# Fitting a minibinder to Helicobacter Cas2

How can one small protein satisfy both oily and charged chemistry? This site on Cas2, a CRISPR-associated endoribonuclease from Helicobacter, sets hydrophobic strand residues among acidic and basic side chains, so a partner must cover the former while accommodating the latter.

The target sequence is MEEKFMRVLVMFDMPTSTKEDRKASAKFRKDLIKEGFMMLQFSVYMRICKGVASANNHIDRLYLYLPRKGHIRALILTEKQFDNMRLLLGQKSECERANAPRQLTLF

The starting 89-residue binder is GEERRRAVRAHLRDQIDDMQFTADVLEAKVAANNPDAEAEVEEARRLRRKARRLYRSVDDGDDAEATLRRVLDYLQEAGQILLDVYMQR

Predicted starting complex, target first:
């Protein structure tokens, strides 16, 4: 029923102050992608899972990839809960996106 | 051993099935909610056709695992394109 197709949301905060920390963060992001997660935004990933058992299994598999530092949380949502997520800010025009690769000037 | 390699391949095939389903769901949501995104849908479909062709070519040879992982790479890219579009609605 509604549990037939679940979403697993993974959220994390990892240190990036050292080169080793940044390498660990990059590796974890790569491992999430290899496990079928897709990026919603920076440090927030989502996977579609067939049922609650599958969702729990995929959370359990993340223990294979955990970095040494940081905080990582997972939450299981129904499809309806996920689809009700609202975009409050962040739409960009296609023209702006096409011109995006830039730039270093930032404050 | 051989049993470990079979278990890994079975797992990869399960993941491929999940990612094919994921792409089906996201295509439907994009079509319903983002009608201006035909170019993105067509690119995702191109990647999915590439994945499907590669998947049909997989045998039990020494590079089956690597090939299955490439299939997943195509499907992941397709899914990510569709998700990015859907999340901007």
């Amino acid at each position: 029923m509604e549990e037939k197709f679940m979403r697993v949301l993974v959220m994390f905060d990892m240190p990036t102050s050292t080169k080793e920390d940044r390498k660990a963060s990059a590796k974890f992001r790569k491992d999430l992608i290899k496990e079928g997660f897709m990026m919603l935004q920076f440090s927030v990933y989502m996977r579609i899972c067939k049922g609650v058992a599958s969702a729990n299994n995929h959370i359990d598999r993340l223990y294979l990839y955990l970095p040494r530092k940081g905080h990582i949380r997972a939450l299981i949502l129904t499809e309806k809960q996920f689809d009700n997520m609202r975009l409050l800010l962040g739409q960009k025009s296609e023209c702006e996106r096409a011109n995006a690769p830039r730039q270093l000037t930032l404050f | 051993g051989e049993e470990r390699r079979r278990a890994v391949r079975a797992h990869l095939r399960d993941q491929i099935d999940d990612m094919q389903f994921t792409a089906d769901v996201l295509e439907a949501k994009v079509a319903a909610n983002n009608p201006d995104a035909e170019a993105e849908v067509e690119e995702a479909r191109r990647l999915r056709r590439k994945a499907r062709r590669l998947y049909r070519s997989v045998d039990d040879g020494d590079d089956a695992e690597a090939t299955l992982r490439r299939v997943l790479d195509y499907l992941q890219e397709a899914g990510q394109i569709l998700l990015d579009v859907y999340m901007q609605r």

All structures and changes in binding here come from computation, not experiment. Each trial makes substitutions in the binder, whose first and third helices face the target. The comparison is always with the best design so far, called the reference.

## Lys29 to Arg, Gln88 to Phe

What do two larger side chains bring? The variant is predicted to bind more weakly. On the first helix, Arg29 keeps lysine's salt bridges to target Glu79 and Asp83. In the tail, Phe88 adds packing around target Leu40, but binder Arg89 loses its hydrogen bond to the target Asp83 backbone.

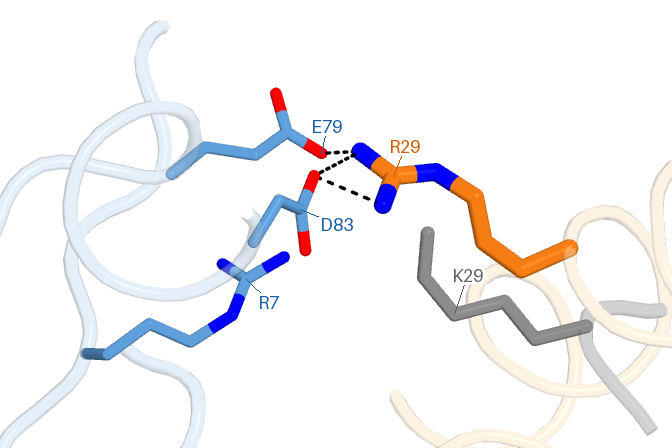
Lys29 to Arg beside target Arg7, Glu79 and Asp83, with the old side chain gray, the new orange and the target blue. Each close-up shows one of several predicted models, with close polar atoms joined by dashes; a bond that most other predictions lack is treated as absent in the text.

## His11 to Tyr, Gln15 to Asn

How does the first helix take this pair? It is predicted to boost binding, and the variant becomes the reference. Tyr11 keeps histidine's hydrogen bond and packing with target Arg61, bonds also to target Glu35, and packs against Glu35 and His58. Its longer reach plausibly helps. Asn15 bonds to target Arg47, whereas glutamine bonded to backbone, so either substitution could contribute.

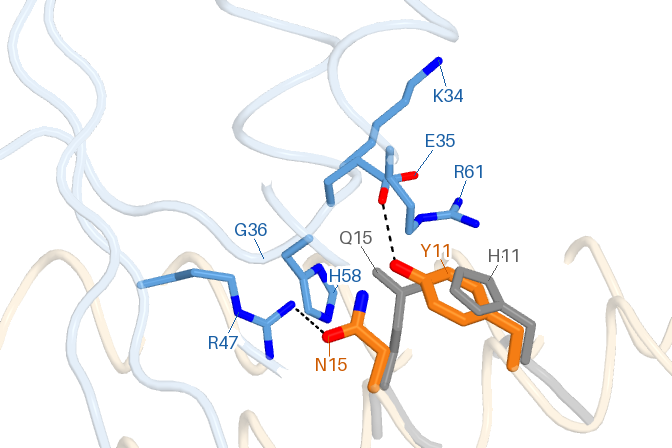
His11 to Tyr and Gln15 to Asn near target Glu35, Arg47, His58 and Arg61.

## Thr22 to Gly, Gln76 to Asn, Gln88 to Gly

Can three side chains shrink at once? Predicted binding is about unchanged, and the reference stays. Gly22 gives up packing on target Met38 and Ile48, while binder Phe21 and Val25 gain it on target Lys50 and Phe5, respectively. On the third helix, Asn76 trades packing on target Ile33 for extra backbone hydrogen bonds. Gains and losses may cancel.

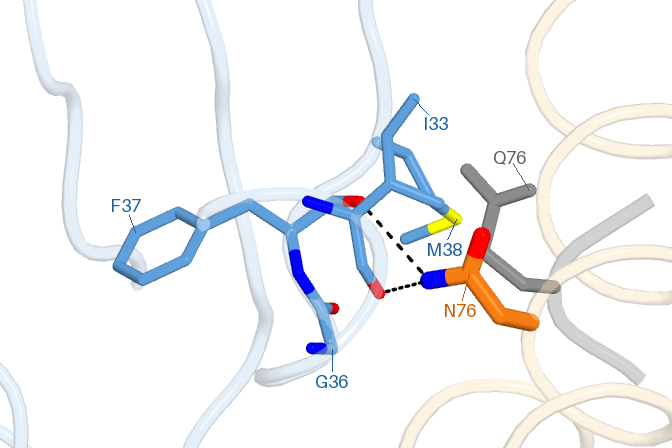
Gln76 to Asn beside target Ile33, Gly36, Phe37 and Met38.

## Tyr11 to Asn, Phe21 to Leu, Ala37 to Glu

What if two rings go and an acid arrives? The result is a poorer predicted binder. Asn11 only grazes target Glu35 and Arg61, losing both hydrogen bonds. Leu21 still packs on target Phe5 but exchanges Ile48 for Lys50, and Glu37, in a loop, may be repelled by target Glu96.

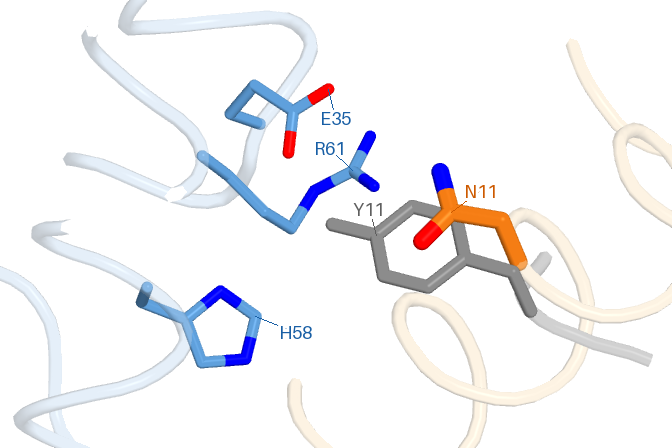
Tyr11 to Asn near target Glu35, His58 and Arg61.

## Lys29 to Arg, Ala37 to Ile, Gln88 to Thr

How does arginine fare in different company? These substitutions are predicted to diminish binding. Arg29 again preserves lysine's salt bridges, and neither Ile37 nor Thr88 makes steady contact. Binder Arg89 again loses its hydrogen bond, but the contacts offer little other explanation.

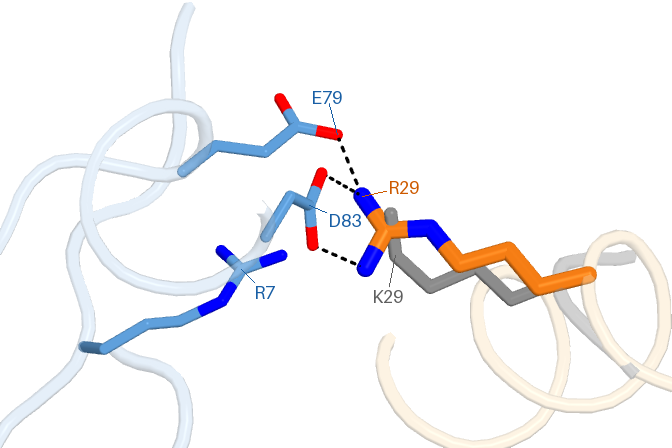
Lys29 to Arg among target Arg7, Glu79 and Asp83.

## Tyr11 to Glu, Asp18 to Lys, Asp36 to Val

What follows from rearranging charges? The variant is predicted to bind far more weakly, with no reliable placement on the target. In the reference, binder Asp18 pairs with target Arg47 and Lys50, which would probably repel a lysine. Losing the tyrosine may compound the damage.

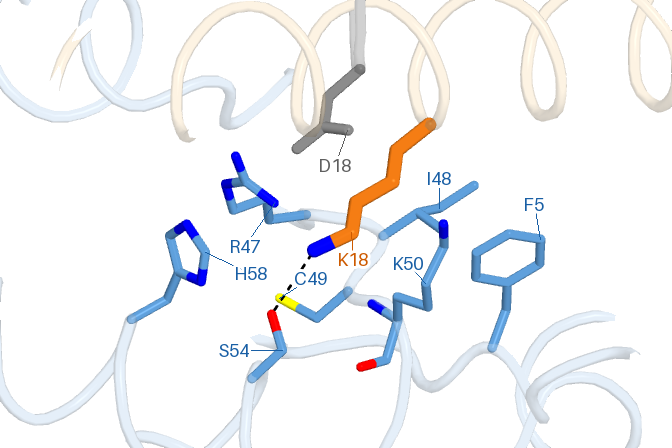
Asp18 to Lys near target Arg47, Lys50, Ser54 and His58.

## Tyr11 to Arg, Asn15 to Leu, Arg89 to Asp

Does a base suit position 11? This combination is a poorer predicted binder. Arg11 forms a salt bridge with target Glu35 but brings positive charge beside target Arg61. Leu15 cannot hydrogen-bond to target Arg47, and Asp89 drops the bond to the target Asp83 backbone.

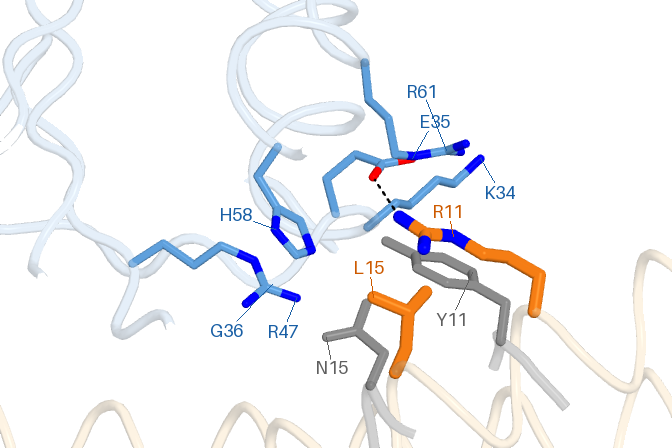
Tyr11 to Arg and Asn15 to Leu near target Glu35, Arg47 and Arg61.

## Gln76 to Asn, Gln88 to Gly

What do these two do with Thr22 left in place? They are predicted to diminish binding. Asn76 adds a bond to the target Ile33 backbone, while binder Arg89 loses its own. Since the same pair broke even alongside Gly22, that glycine appears to have compensated.

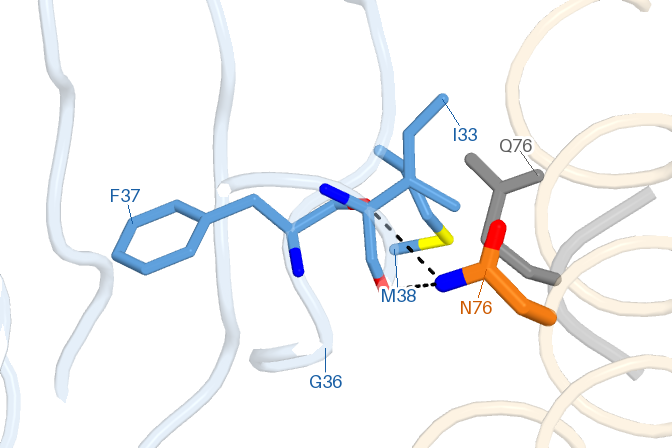
Gln76 to Asn against target Ile33, Gly36, Phe37 and Met38.

## Thr22 to Gly, Asp36 to Gly, Tyr86 to Glu

What about two glycines and an acid? The variant is predicted to bind far more tightly and becomes the reference. On the third helix, Glu86 replaces tyrosine's hydrogen bond to target Asp83 with a salt bridge to target Arg7, despite the nearby target acids Glu79 and Asp83.

With Gly22, binder Phe21 and Val25 again gain packing, and binder Asp18 swaps its salt bridge to target Lys50 for a hydrogen bond to Ser54. Removing threonine may let the helix settle closer. Binder Gly36 makes no steady contact, and the trial does not separate the three contributions.

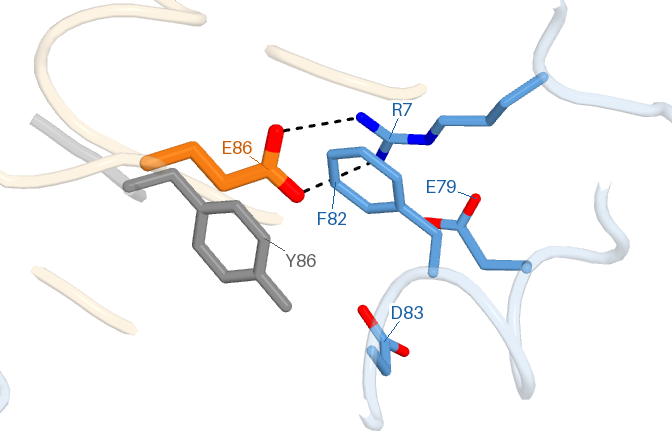
Tyr86 to Glu beside target Arg7, Glu79, Phe82 and Asp83.

## Met19 to His, Gly22 to Ile, Met87 to Leu

Is there room for a branched residue at 22? Together, these are predicted to diminish binding sharply. Ile22 packs on target Met38 and Ile48, but the binder shifts and its Tyr11 loses packing, suggesting that bulk displaces the helix. His19 also loses methionine's packing on target Gly36, while Leu87 retains contact with target Leu40 and Phe82.

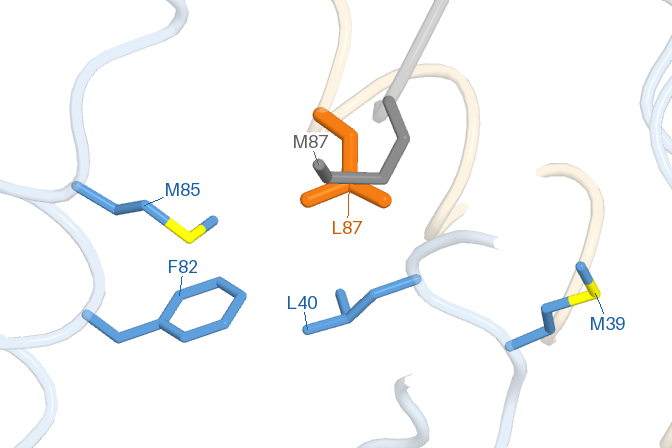
Met87 to Leu near target Leu40 and Phe82.

## Tyr11 to Gln, Asp17 to Glu, Glu86 to Tyr

What happens when tyrosine leaves one helix and returns to the other? The design is predicted to bind more weakly. Gln11 packs on target Arg61 but lacks both hydrogen bonds. Tyr86 regains its bond to target Asp83 while forfeiting the bridge to Arg7. Glu17, like aspartate, only brushes target Lys50.

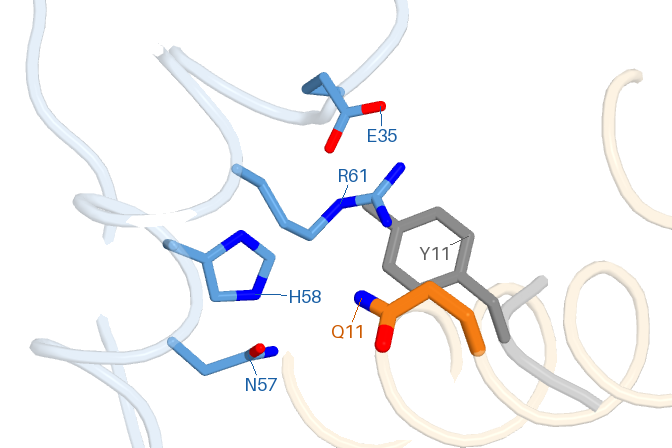
Tyr11 to Gln near target Glu35, His58 and Arg61.

## Tyr11 to Trp, Val85 to Tyr, Gln88 to Leu

Do bigger rings help? This is a poorer predicted binder. Trp11 packs on target His58 and Arg61 without tyrosine's hydrogen bonds, hinting that the hydroxyl matters. Tyr85 gains packing on target Arg97, while Leu88 loses it on target Lys92.

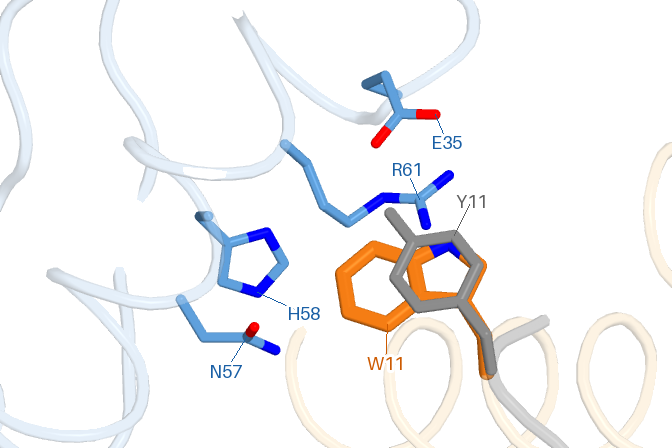
Tyr11 to Trp near target Glu35, His58 and Arg61.

## Asp17 to His, Arg56 to Ala, Gln88 to Gly

What does removing two charges and an amide do? It leaves predicted binding much the same, so the reference stands. Neither His17 nor Ala56, on the second helix, steadily touches the target. Gly88 loses packing on target Lys92 and binder Asp18 its bond to target Ser54, apparently at little cost.

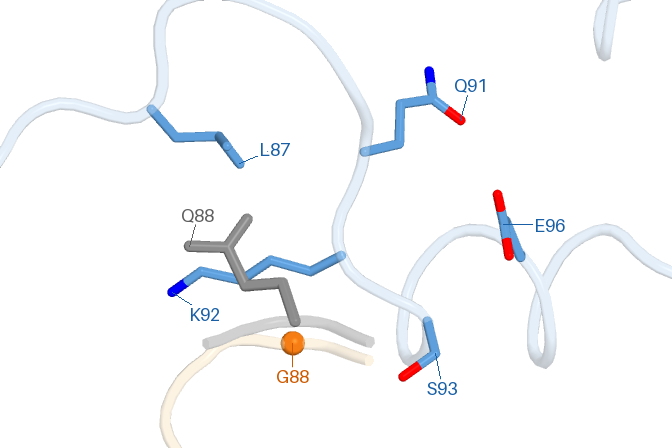
Gln88 to Gly near target Gln91, Lys92 and Ser93.

## Gly36 to Val, Gln76 to Asp

Can an acid stand in for an amide? The pair is predicted to diminish binding. Gln76 packs on target Ile33 and Gly36 and bonds to the Phe37 backbone. Aspartate, shorter and without a side-chain hydrogen donor, keeps none of this. Binder Val36 makes no steady contact.

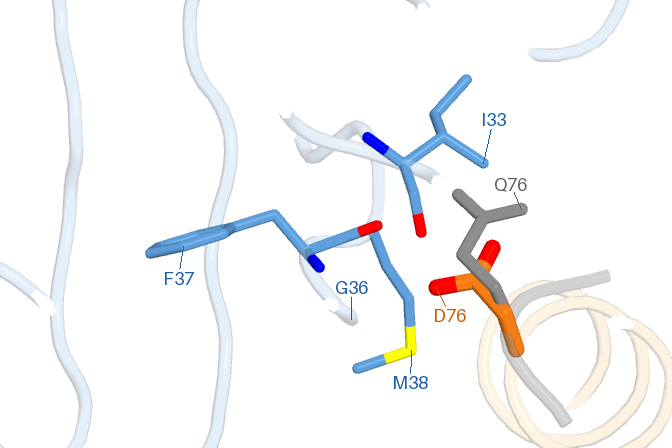
Gln76 to Asp beside target Ile33, Gly36, Phe37 and Met38.

## Gln80 to Asn, Leu83 to Gln, Gln88 to Asn

How do three new amides fare? The variant is a far poorer predicted binder. Asn80 loses glutamine's packing and its bond to the target Met39 backbone, probably for lack of reach. Gln83 gains backbone bonds, but loses target Met46 and puts a polar group against hydrophobic Met38 and Leu40.

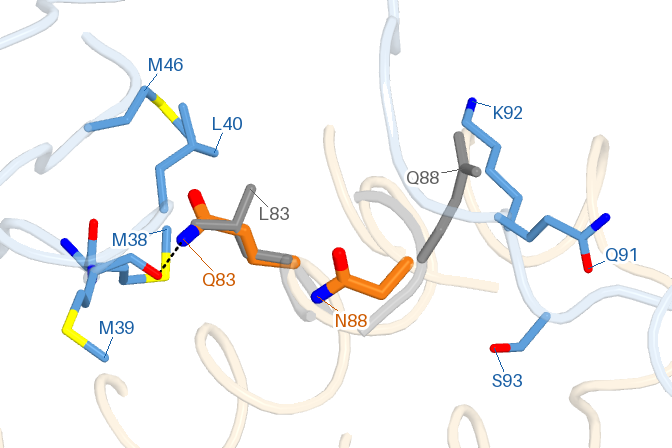
Leu83 to Gln and Gln88 to Asn near target Met38, Leu40, Met46 and Lys92.

## Asp17 to Asn, Gly79 to Ala

Do such small changes register? The design is predicted to bind more weakly. Asn17 still only skims target Lys50, and Ala79 adds packing on target Met38. Crowding is possible, but the contacts do not explain the decline.

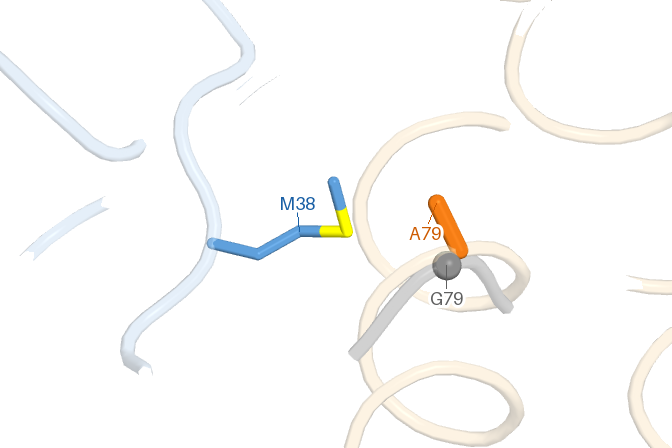
Gly79 to Ala beside target Met38.

## Gln80 to Asn, Glu86 to Gln

What if one side chain shortens and another turns neutral? The variant is predicted to bind much more weakly. Asn80 again loses its hold on target Met38 and Met39. Gln86 keeps a hydrogen bond to target Arg7, but without the charge attraction. Both losses may count.

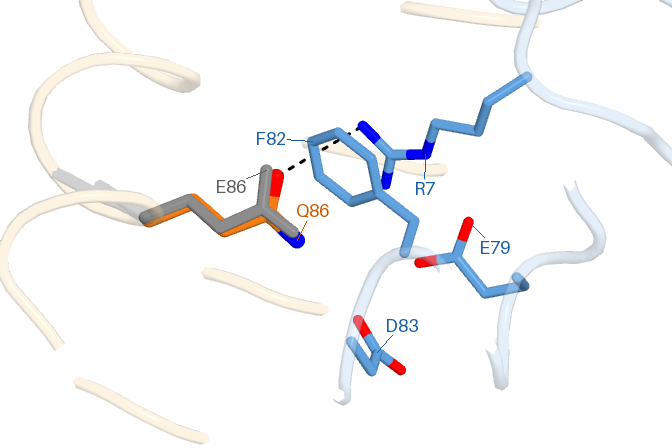
Glu86 to Gln near target Arg7, Glu79 and Asp83, with the old binder overlaid on the new pose.

## Gln76 to Glu, Val85 to Thr, Glu86 to Arg

Can the third helix carry these charges instead? They are predicted to diminish binding greatly, and no dependable bound arrangement emerges. Arg86 would presumably face target Arg7, turning attraction into repulsion, while Glu76 lacks glutamine's hydrogen donor.

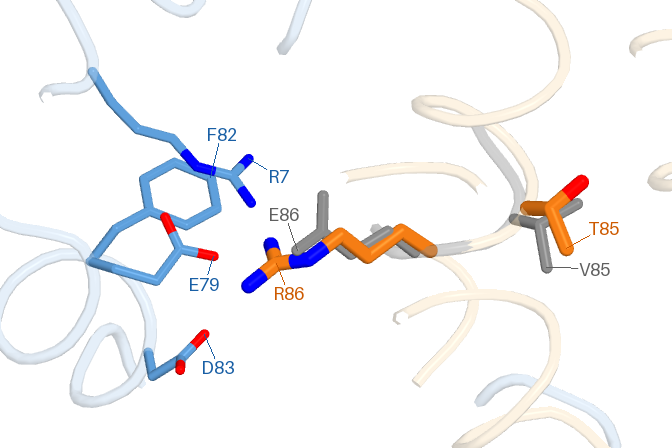
Glu86 to Arg and Val85 to Thr near target Arg7, Glu79 and Asp83, with the variant overlaid on the earlier pose.

## Pro35 to Gln, Leu72 to Phe, Gln80 to Glu

Does position 80 accept an acid of equal length? This trio gives a much poorer predicted binder. Glu80 still packs on target Met38 but loses the Met39 backbone bond, so length alone seems insufficient. Phe72 adds packing around target Ile33, yet several first-helix contacts vanish. Gln35 makes no steady contact.

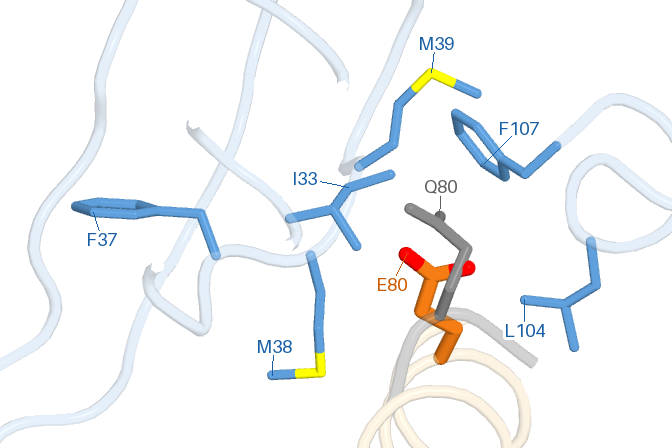
Gln80 to Glu near target Phe37, Met38 and Met39.

## What this target wants

The best design carries His11 to Tyr, Gln15 to Asn, Thr22 to Gly, Asp36 to Gly and Tyr86 to Glu. It is predicted to bind far more tightly than the start, with a confidently modelled interface.

Its sequence is GEERRRAVRAYLRDNIDDMQFGADVLEAKVAANNPGAEAEVEEARRLRRKARRLYRSVDDGDDAEATLRRVLDYLQEAGQILLDVEMQR

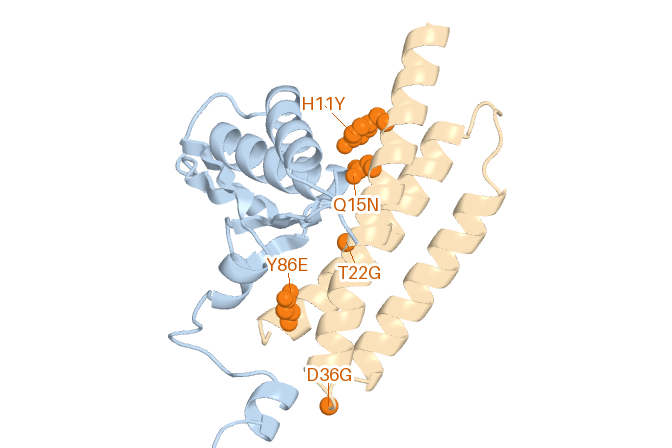
The final complex, with the target pale blue, the binder pale orange and side chains that differ from the start as orange spheres.

Since substitutions came in groups, most preferences are inferences. On the binder's first helix, the predictions favor Tyr11 to span target Glu35 and Arg61, a small amide at 15 for target Arg47, and an acid at 18 near target Lys50. Gly22 seems to let hydrophobic Phe21, Val25 and Leu26 cover target Phe5, Met38 and Ile48. Binder Lys29 pairs with target Glu79 and Asp83.

On the third helix, they favor glutamines at 76 and 80 to bond with the target backbone, hydrophobic Leu83 and Met87 over target Leu40, and Glu86 facing target Arg7. They argue against positive charge at binder positions 18 and 86, bulk at 22, a polar residue at 83, and shorter or acidic replacements for those two glutamines.